Tuning a minibinder against a DUF4124 domain-containing protein

The target was a DUF4124 domain-containing protein from Comamonadaceae, possibly just one domain of it.

Target sequence: MFKPSFRILFAAITLSLAGAASAQWQWVDDSGRKVYSDTPPPAHIPQNRILKAPGKGAGSSLKPAATAAPPSSDNVPAEDNDLKAKVDAADNAQQQEQAKKQEAIDKKNAEIDRKNAEIERQNRATLCNSARIRLDQLTSGKRLSTVDQKGNVGFMNDAQREAERKRAQEDIRKNC

Starting design: PSLEEIEETIRANTSSPTVQRRRIRAIRRLLREQGPNATPSVRRLAREQIRAVRNGTGPKFIIFIEEDQ

Predicted starting complex, target first:
């Protein structure tokens, strides 16, 4: 016998689709055709045929020529070395620009998180303080006025007083 | 809770601008009638209740009234 509450809990978990990444793979298949896919290439595709891989620190080790670079300097003309230096400088500049953008995003997200935590703390403190004041009024033994949801003013009867006292105690439990 | 349930809860708790104005006017009148009993804590509570009414939330709220002498 399964409880319906478990189904609701599982449905809520499935809504967290943080995987809507725009990351895309690009590689050359066995027929020499360029393949564009959201999934990693099949295992039989060698890494030197992978043209693009999603944002894994862009070029952290996706330059096979860089790994084999020591022999290439022996056989490369001075003009090819100058072109490689310009390409490497451009790649470094792009990496530095992306790192600066990521750092700016991280700083902004940290500030938002700090502000949200402060707001939540202030909200709990406000609710705690309000509930304590209400409980003090409700236990004072004094006659209390109410303003209902339609704007009518009345006096609180004993049933309302008890209900509001229990609510204030619960609010204290939640927020204090 | 789903976004639809959250939105429905907000709509169910929203009162009309006319009702909101009536509630705020009543809160302010009762606060004035407190006189010396309008401690800073009571005034803060009343301001928070007015803010909640303006935001369309509608909890019941309580203001002390002393009897006339």
């Amino acid at each position: 016998m399964f409880k319906p509450s478990f189904r609701i809990l599982f449905a809520a978990i499935t809504l967290s689709l943080a995987g809507a990444a725009s990351a895309q793979w690009q590689w050359v298949d066995d027929s020499g055709r360029k393949v564009y896919s959201d999934t990693p290439p099949p295992a039989h595709i060698p890494q030197n045929r992978i043209l693009k891989a999603p944002g894994k620190g862009a070029g952290s080790s996706l330059k096979p020529a860089a790994t084999a670079a020591p022999p290439s300097s022996d056989n490369v003309p001075a003009e090819d070395n100058d072109l490689k230096a310009k390409v490497d400088a451009a790649d470094n500049a792009q990496q530095q620009e992306q790192a600066k953008k990521q750092e700016a995003i991280d700083k902004k997200n940290a500030e938002i998180d700090r502000k949200n935590a402060e707001i939540e703390r202030q909200n709990r403190a406000t609710l705690c303080n309000s509930a304590r004041i209400r409980l003090d009024q409700l236990t004072s033994g004094k006659r209390l006025s109410t303003v209902d949801q339609k704007g009518n003013v009345g006096f609180m009867n004993d049933a309302q007083r008890e209900a509001e006292r229990k609510r204030a105690q619960e609010d204290i439990r939640k927020n204090c | 809770p789903s976004l639809e349930e959250i939105e429905e809860t907000i709509r169910a708790n929203t009162s009309s601008p006319t009702v909101q104005r009536r509630r705020i006017r009543a809160i302010r009148r009762l606060l004035r009638e407190q006189g010396p009993n309008a401690t800073p804590s009571v005034r803060r509570l009343a301001r928070e209740q007015i803010r909640a009414v303006r935001n369309g939330t509608g909890p019941k709220f309580i203001i002390f009234i002393e009897e006339d002498q």

This 69-residue minibinder sat with its second helix across a pair of target strands. Binder residues Val19, Arg22, Arg23, Ala26 and Leu30 covered the target from Ser145 to Val153. On the third helix, Ser41, Leu45 and Glu48 met a target helix at Thr126, Ser130 and Ile133.

All structures and outcomes here were computed, with each effect judged by comparing modelled interfaces, and nothing was measured. Each design was made from the best one so far, called the template, and compared with it.

1. R23H, S41A, F61L and F64H were predicted to bind far worse. No reliable pose emerged. Binder Arg23 had hydrogen-bonded to the backbone of target Asp148, which the shorter histidine may not reach, though any of the substitutions could have contributed.

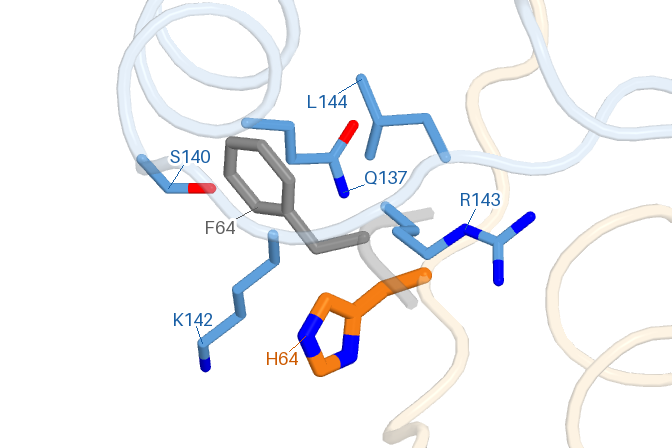
F64H near target Gln137 and Leu144, with the old side chain gray, the new one orange and target residues blue. In every panel, a dashed line is a polar contact in that particular model; only those that persist from model to model count as bonds in the text.

2. A26P, E48Q, G58E and F64M were predicted to destabilize the complex greatly, and the binder's placement became uncertain. Its Ala26 had rested on target Val147. Proline cannot donate a backbone hydrogen bond, so it may have distorted that helix.

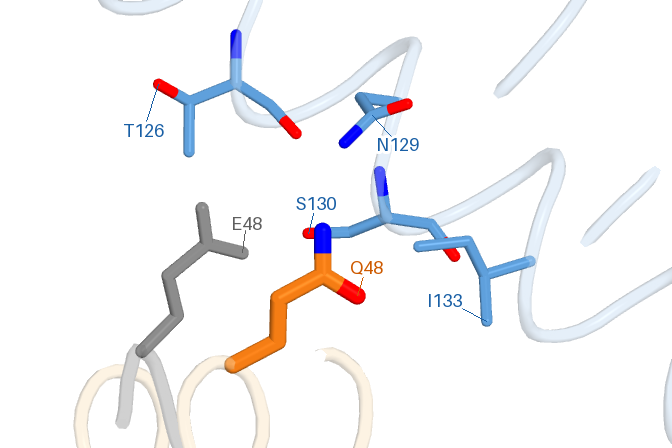
E48Q, overlaid on the template's pose, near target Thr126 and Ser130.

3. With V19E, R28E, V42Q and V53I, the design was predicted to bind worse. Among the replaced residues, only Val19 had a firm contact, with target Lys150. Glutamate might seem a natural partner for lysine, but no dependable pose appeared to support that idea.

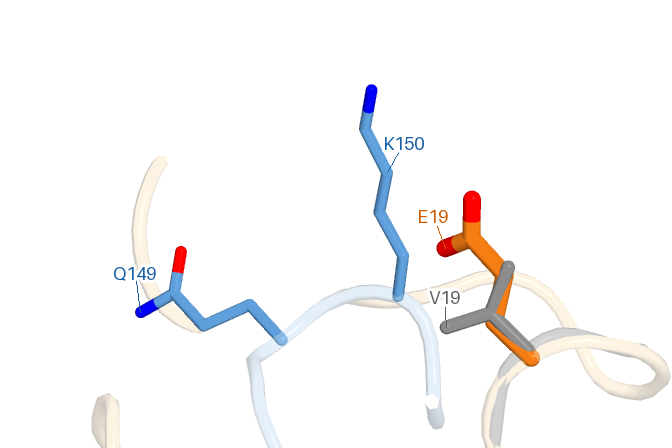
V19E, overlaid on the template's pose, near target Gln149 and Lys150.

4. S41I, F61R, I62Q and I65W were predicted to be harmful. Binder Ser41 had touched target Ile133, while the other residues only grazed the target strand region. Without a trustworthy pose, the contacts could not explain the loss.

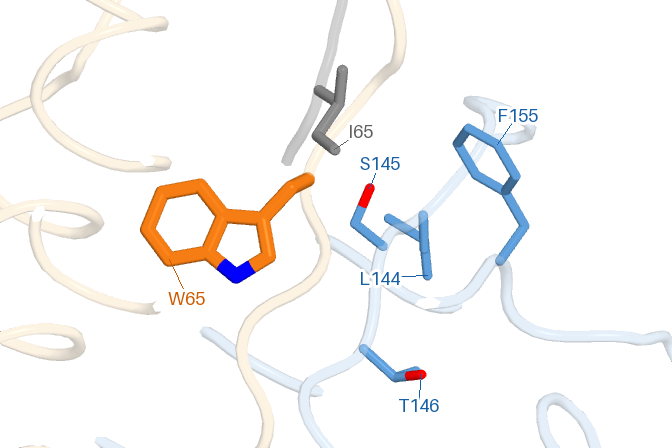
I65W, overlaid on the template's pose, near target Leu144 and Phe155.

5. L30Y, R44H, F61Y and I62F were predicted to bind much worse, with no convincing pose. Binder Leu30 had nestled against target Ser145 and Val153, where a tyrosine ring may have been too bulky.

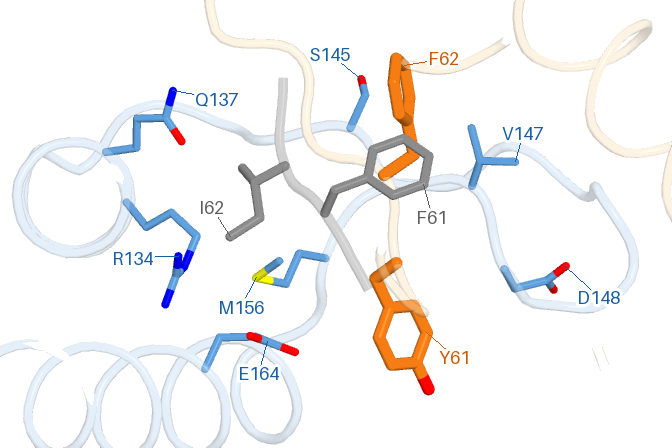
F61Y and I62F near target Ser145, Val147 and Asp148.

6. F61L alone was predicted to bind better, and it became the template. Phenylalanine had only brushed target Thr146 and Val147, whereas leucine packed against Asp148 and Glu164. The smaller, flexible side chain probably let this loop settle closer. Design 1 had also contained F61L, so its companions there were the likely problem.

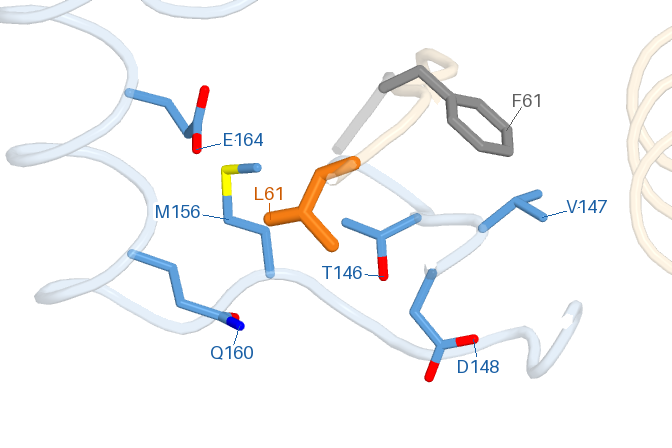
F61L near target Asp148, Gln160 and Glu164.

7. A12E, R23I and K60F were predicted to be very harmful, leaving no clear pose. Isoleucine could not reproduce binder Arg23's hydrogen bond to target Asp148. Binder Lys60 had also lain against target Gln149, sharing a backbone hydrogen bond, so the cause remained ambiguous.

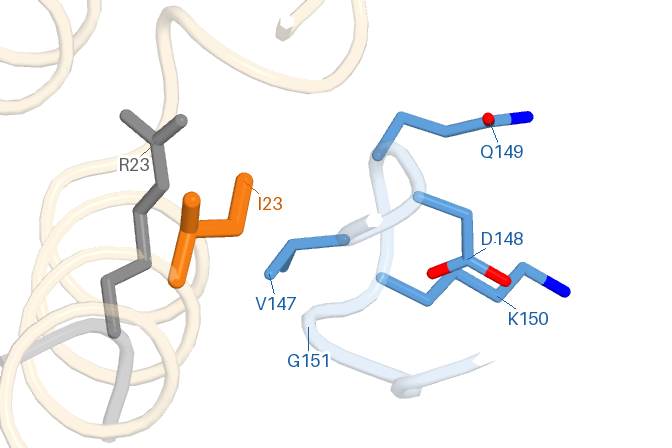
R23I near target Asp148, Gln149 and Gly151.

8. For R23E, L30T, L61E and F64R, the prediction was far worse binding, without a settled pose. Binder Arg23 and Leu61 had both contacted target Asp148, so the new glutamates may have been repelled by it. Binder Phe64's backbone had paired with target Ser145.

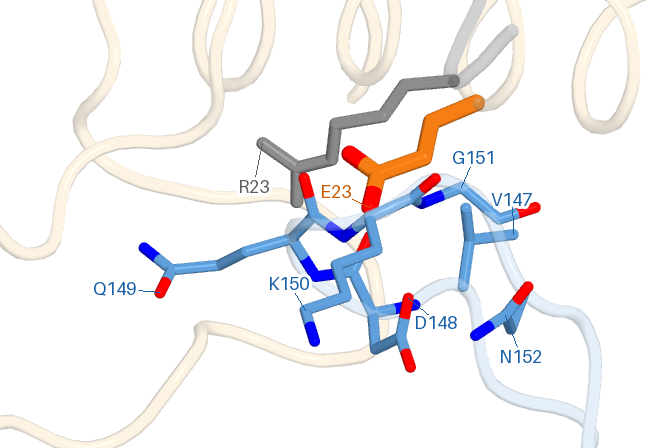
R23E, overlaid on the template's pose, near target Asp148 and Gln149.

9. L61V, I62H and I63Y were predicted to destabilize the complex severely. No reliable pose was found. In the template, binder Ile62 paired its backbone with target Val147, and Ile63 fitted among target Leu144, Met156 and Glu164, a space that tyrosine perhaps overfilled.

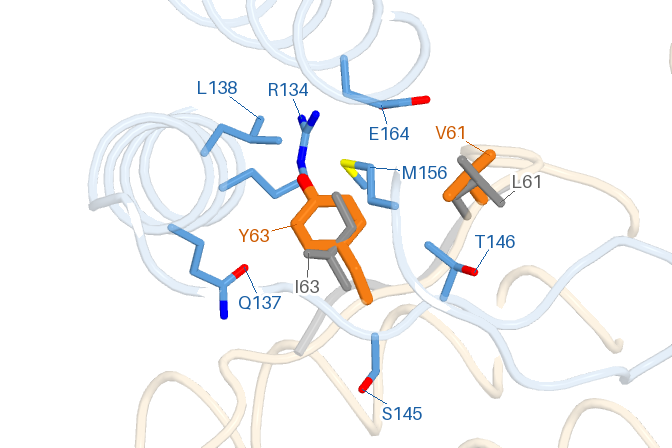
I63Y and L61V near target Gln137, Met156 and Glu164.

10. L45Y, I63T and E66Q were predicted to be helpful, and all were carried forward. Tyr45 kept leucine's contacts with target Ser130 and Ile133 and also reached Arg134. Thr63 traded hydrophobic packing for a side-chain hydrogen bond to target Gln137. Gln66 lost the salt bridge to target Arg143 but kept its backbone pairing and packing. Elsewhere, binder Glu48 engaged target Thr126, Asn129 and Ser130, while binder Leu61 left Glu164.

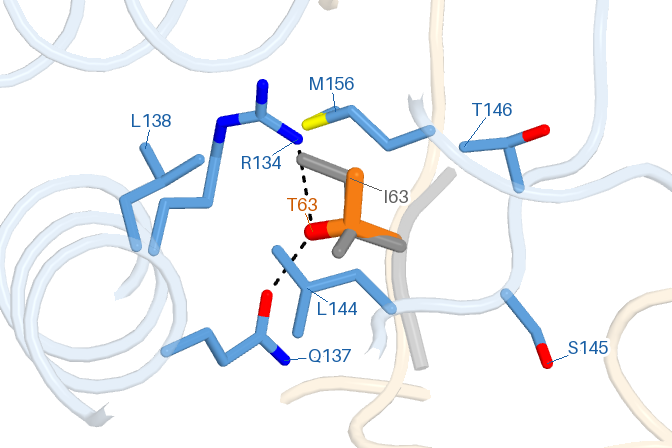
I63T near target Arg134, Gln137 and Leu144.

11. E4Q, Y45K, I65L and Q66D were predicted to bind far worse, and the pose became uncertain. Lysine would put a positive charge where binder Tyr45 had met target Arg134. Leucine might also fit less well where binder Ile65 had touched target Gln137, Lys142 and Leu144.

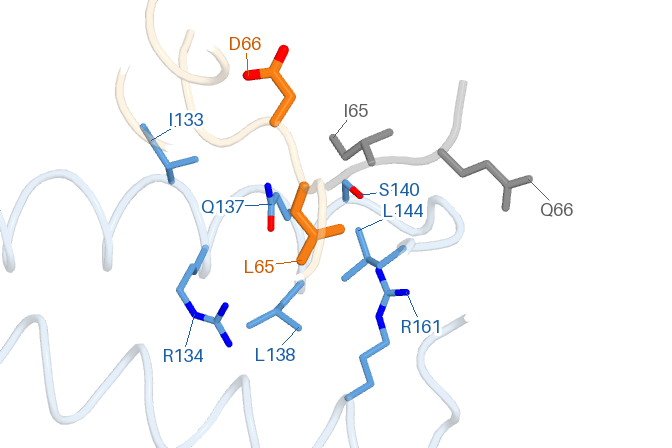
I65L and Q66D, overlaid on the template's pose, near target Gln137 and Leu144.

12. The single reversion T63I was predicted to bind worse. Isoleucine regained packing on target Leu144, Met156 and Glu164 and kept the backbone hydrogen bond to Gln137, but it had no hydroxyl to bond with that glutamine. Binder Glu48 also lost its bond to target Ser130. Here, a polar partner apparently mattered more than extra hydrophobic contact.

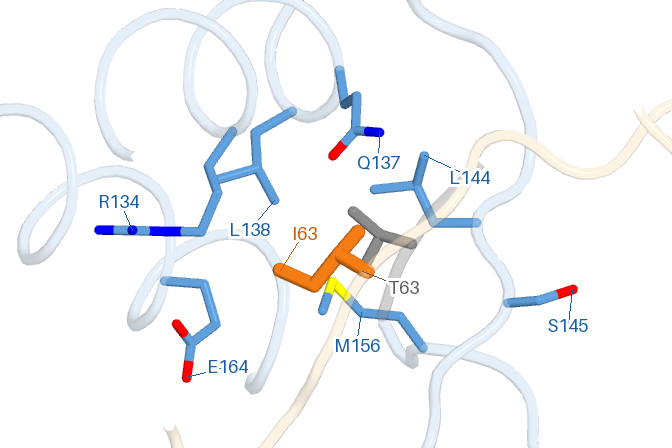
T63I near target Gln137, Leu144 and Met156.

13. L30P, K60R and I65S were predicted to be highly harmful. The binder moved to a different pose, with its Arg60 forming a salt bridge to target Glu120. Pro30 had no steady contact, and Ser65 only grazed target Ile105. Losing the hydrophobic Leu30 and Ile65 may have released the original site.

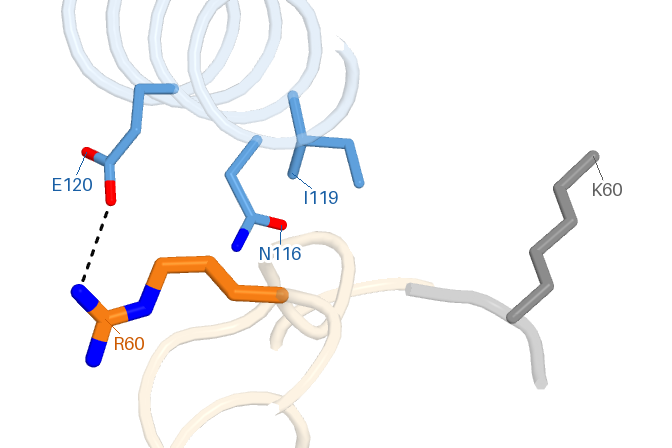
K60R near target Ile119 and Glu120, with the earlier binder overlaid on the new pose.

14. A26R, P59E, I62L and F64Y were predicted to bind much worse, with no dependable pose. Arginine may have crowded target Val147, where binder Ala26 had fitted. Leucine also favors strands less than isoleucine does, which could have loosened the pairing at binder position 62.

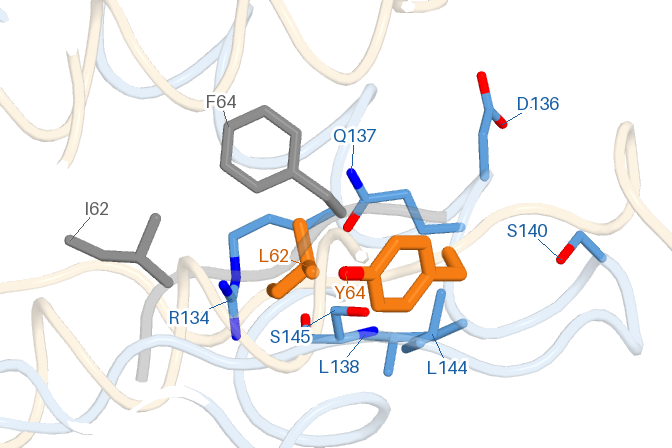
F64Y and I62L, overlaid on the template's pose, near target Leu144 and Ser145.

15. T14P, E48D, G58A and K60E were predicted to stabilize the complex, giving a new template. Glu60 stayed against target Gln149 and gained a backbone hydrogen bond to it, and binder Arg22 bonded to target Asn152. The shorter Asp48 still touched target Thr126 but lost the bonds to Asn129 and Ser130. Pro14 and Ala58 made no steady contact, though they may have stiffened their loops. No substitution could be credited individually.

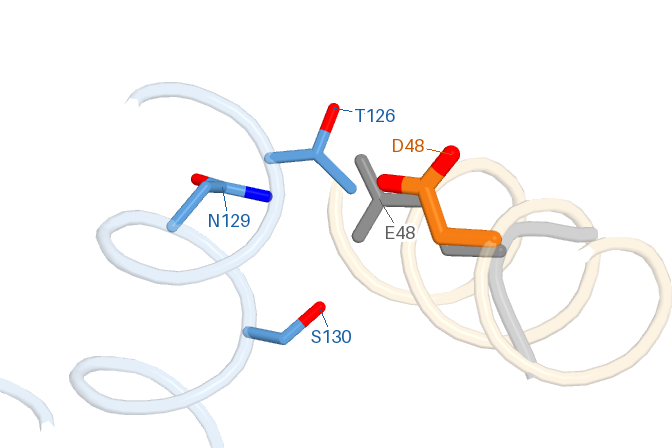
E48D near target Thr126, Asn129 and Ser130.

16. S41T, L61V and F64S were predicted to bind worse. Thr41 packed more firmly on target Ile133, and Ser64 kept the backbone pairing with target Ser145. Val61, however, touched target Thr146, giving up leucine's packing on Asp148 and Gln160 and its backbone bond to Arg134. Binder Thr63 and Ile62 gained packing, but Thr63 lost its backbone bond to target Gln137, Tyr45 left Arg134, and Gln49 lost its bond to Ser130. Those losses may have outweighed the gains.

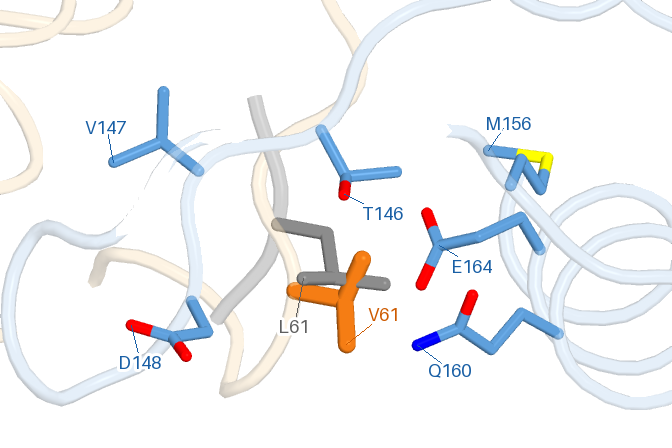
L61V near target Thr146, Asp148 and Gln160.

Design 15 was the best overall. It carried T14P, L45Y, E48D, G58A, K60E, F61L, I63T and E66Q, had a confidently modelled interface, and was predicted to bind far better than the start.

Final design: PSLEEIEETIRANPSSPTVQRRRIRAIRRLLREQGPNATPSVRRYARDQIRAVRNGTAPELITFIQEDQ

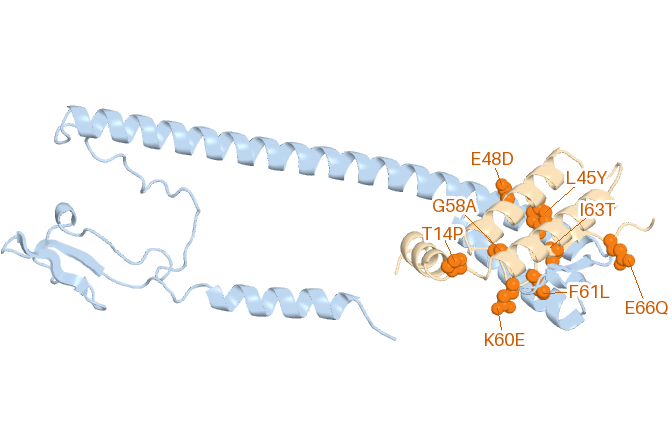
The whole final complex, with the target pale blue, the binder pale orange and side chains changed from the start as orange spheres.

For this target, the predictions favor a binder strand that pairs along the target's edge, with backbone hydrogen bonds from binder positions 60, 62, 64 and 66 to target Gln149, Val147, Ser145 and Arg143. The clearest side-chain preferences are leucine over phenylalanine at binder position 61, beside target Asp148, and threonine over isoleucine at 63, hydrogen-bonding to target Gln137 and Arg134.

The remaining preferences are less certain because they come from combined substitutions. The favored binder has Arg23 reaching the backbone of target Asp148, a small Ala26 over Val147, hydrophobic Leu30 against Val153 and Ile65 against Leu144, and aromatic Tyr45 across Ile133 and Arg134. The predictions argue against prolines in the second helix, bulky residues at binder positions 26, 30 and 63, acidic residues at 23 and 61, and lysine at 45.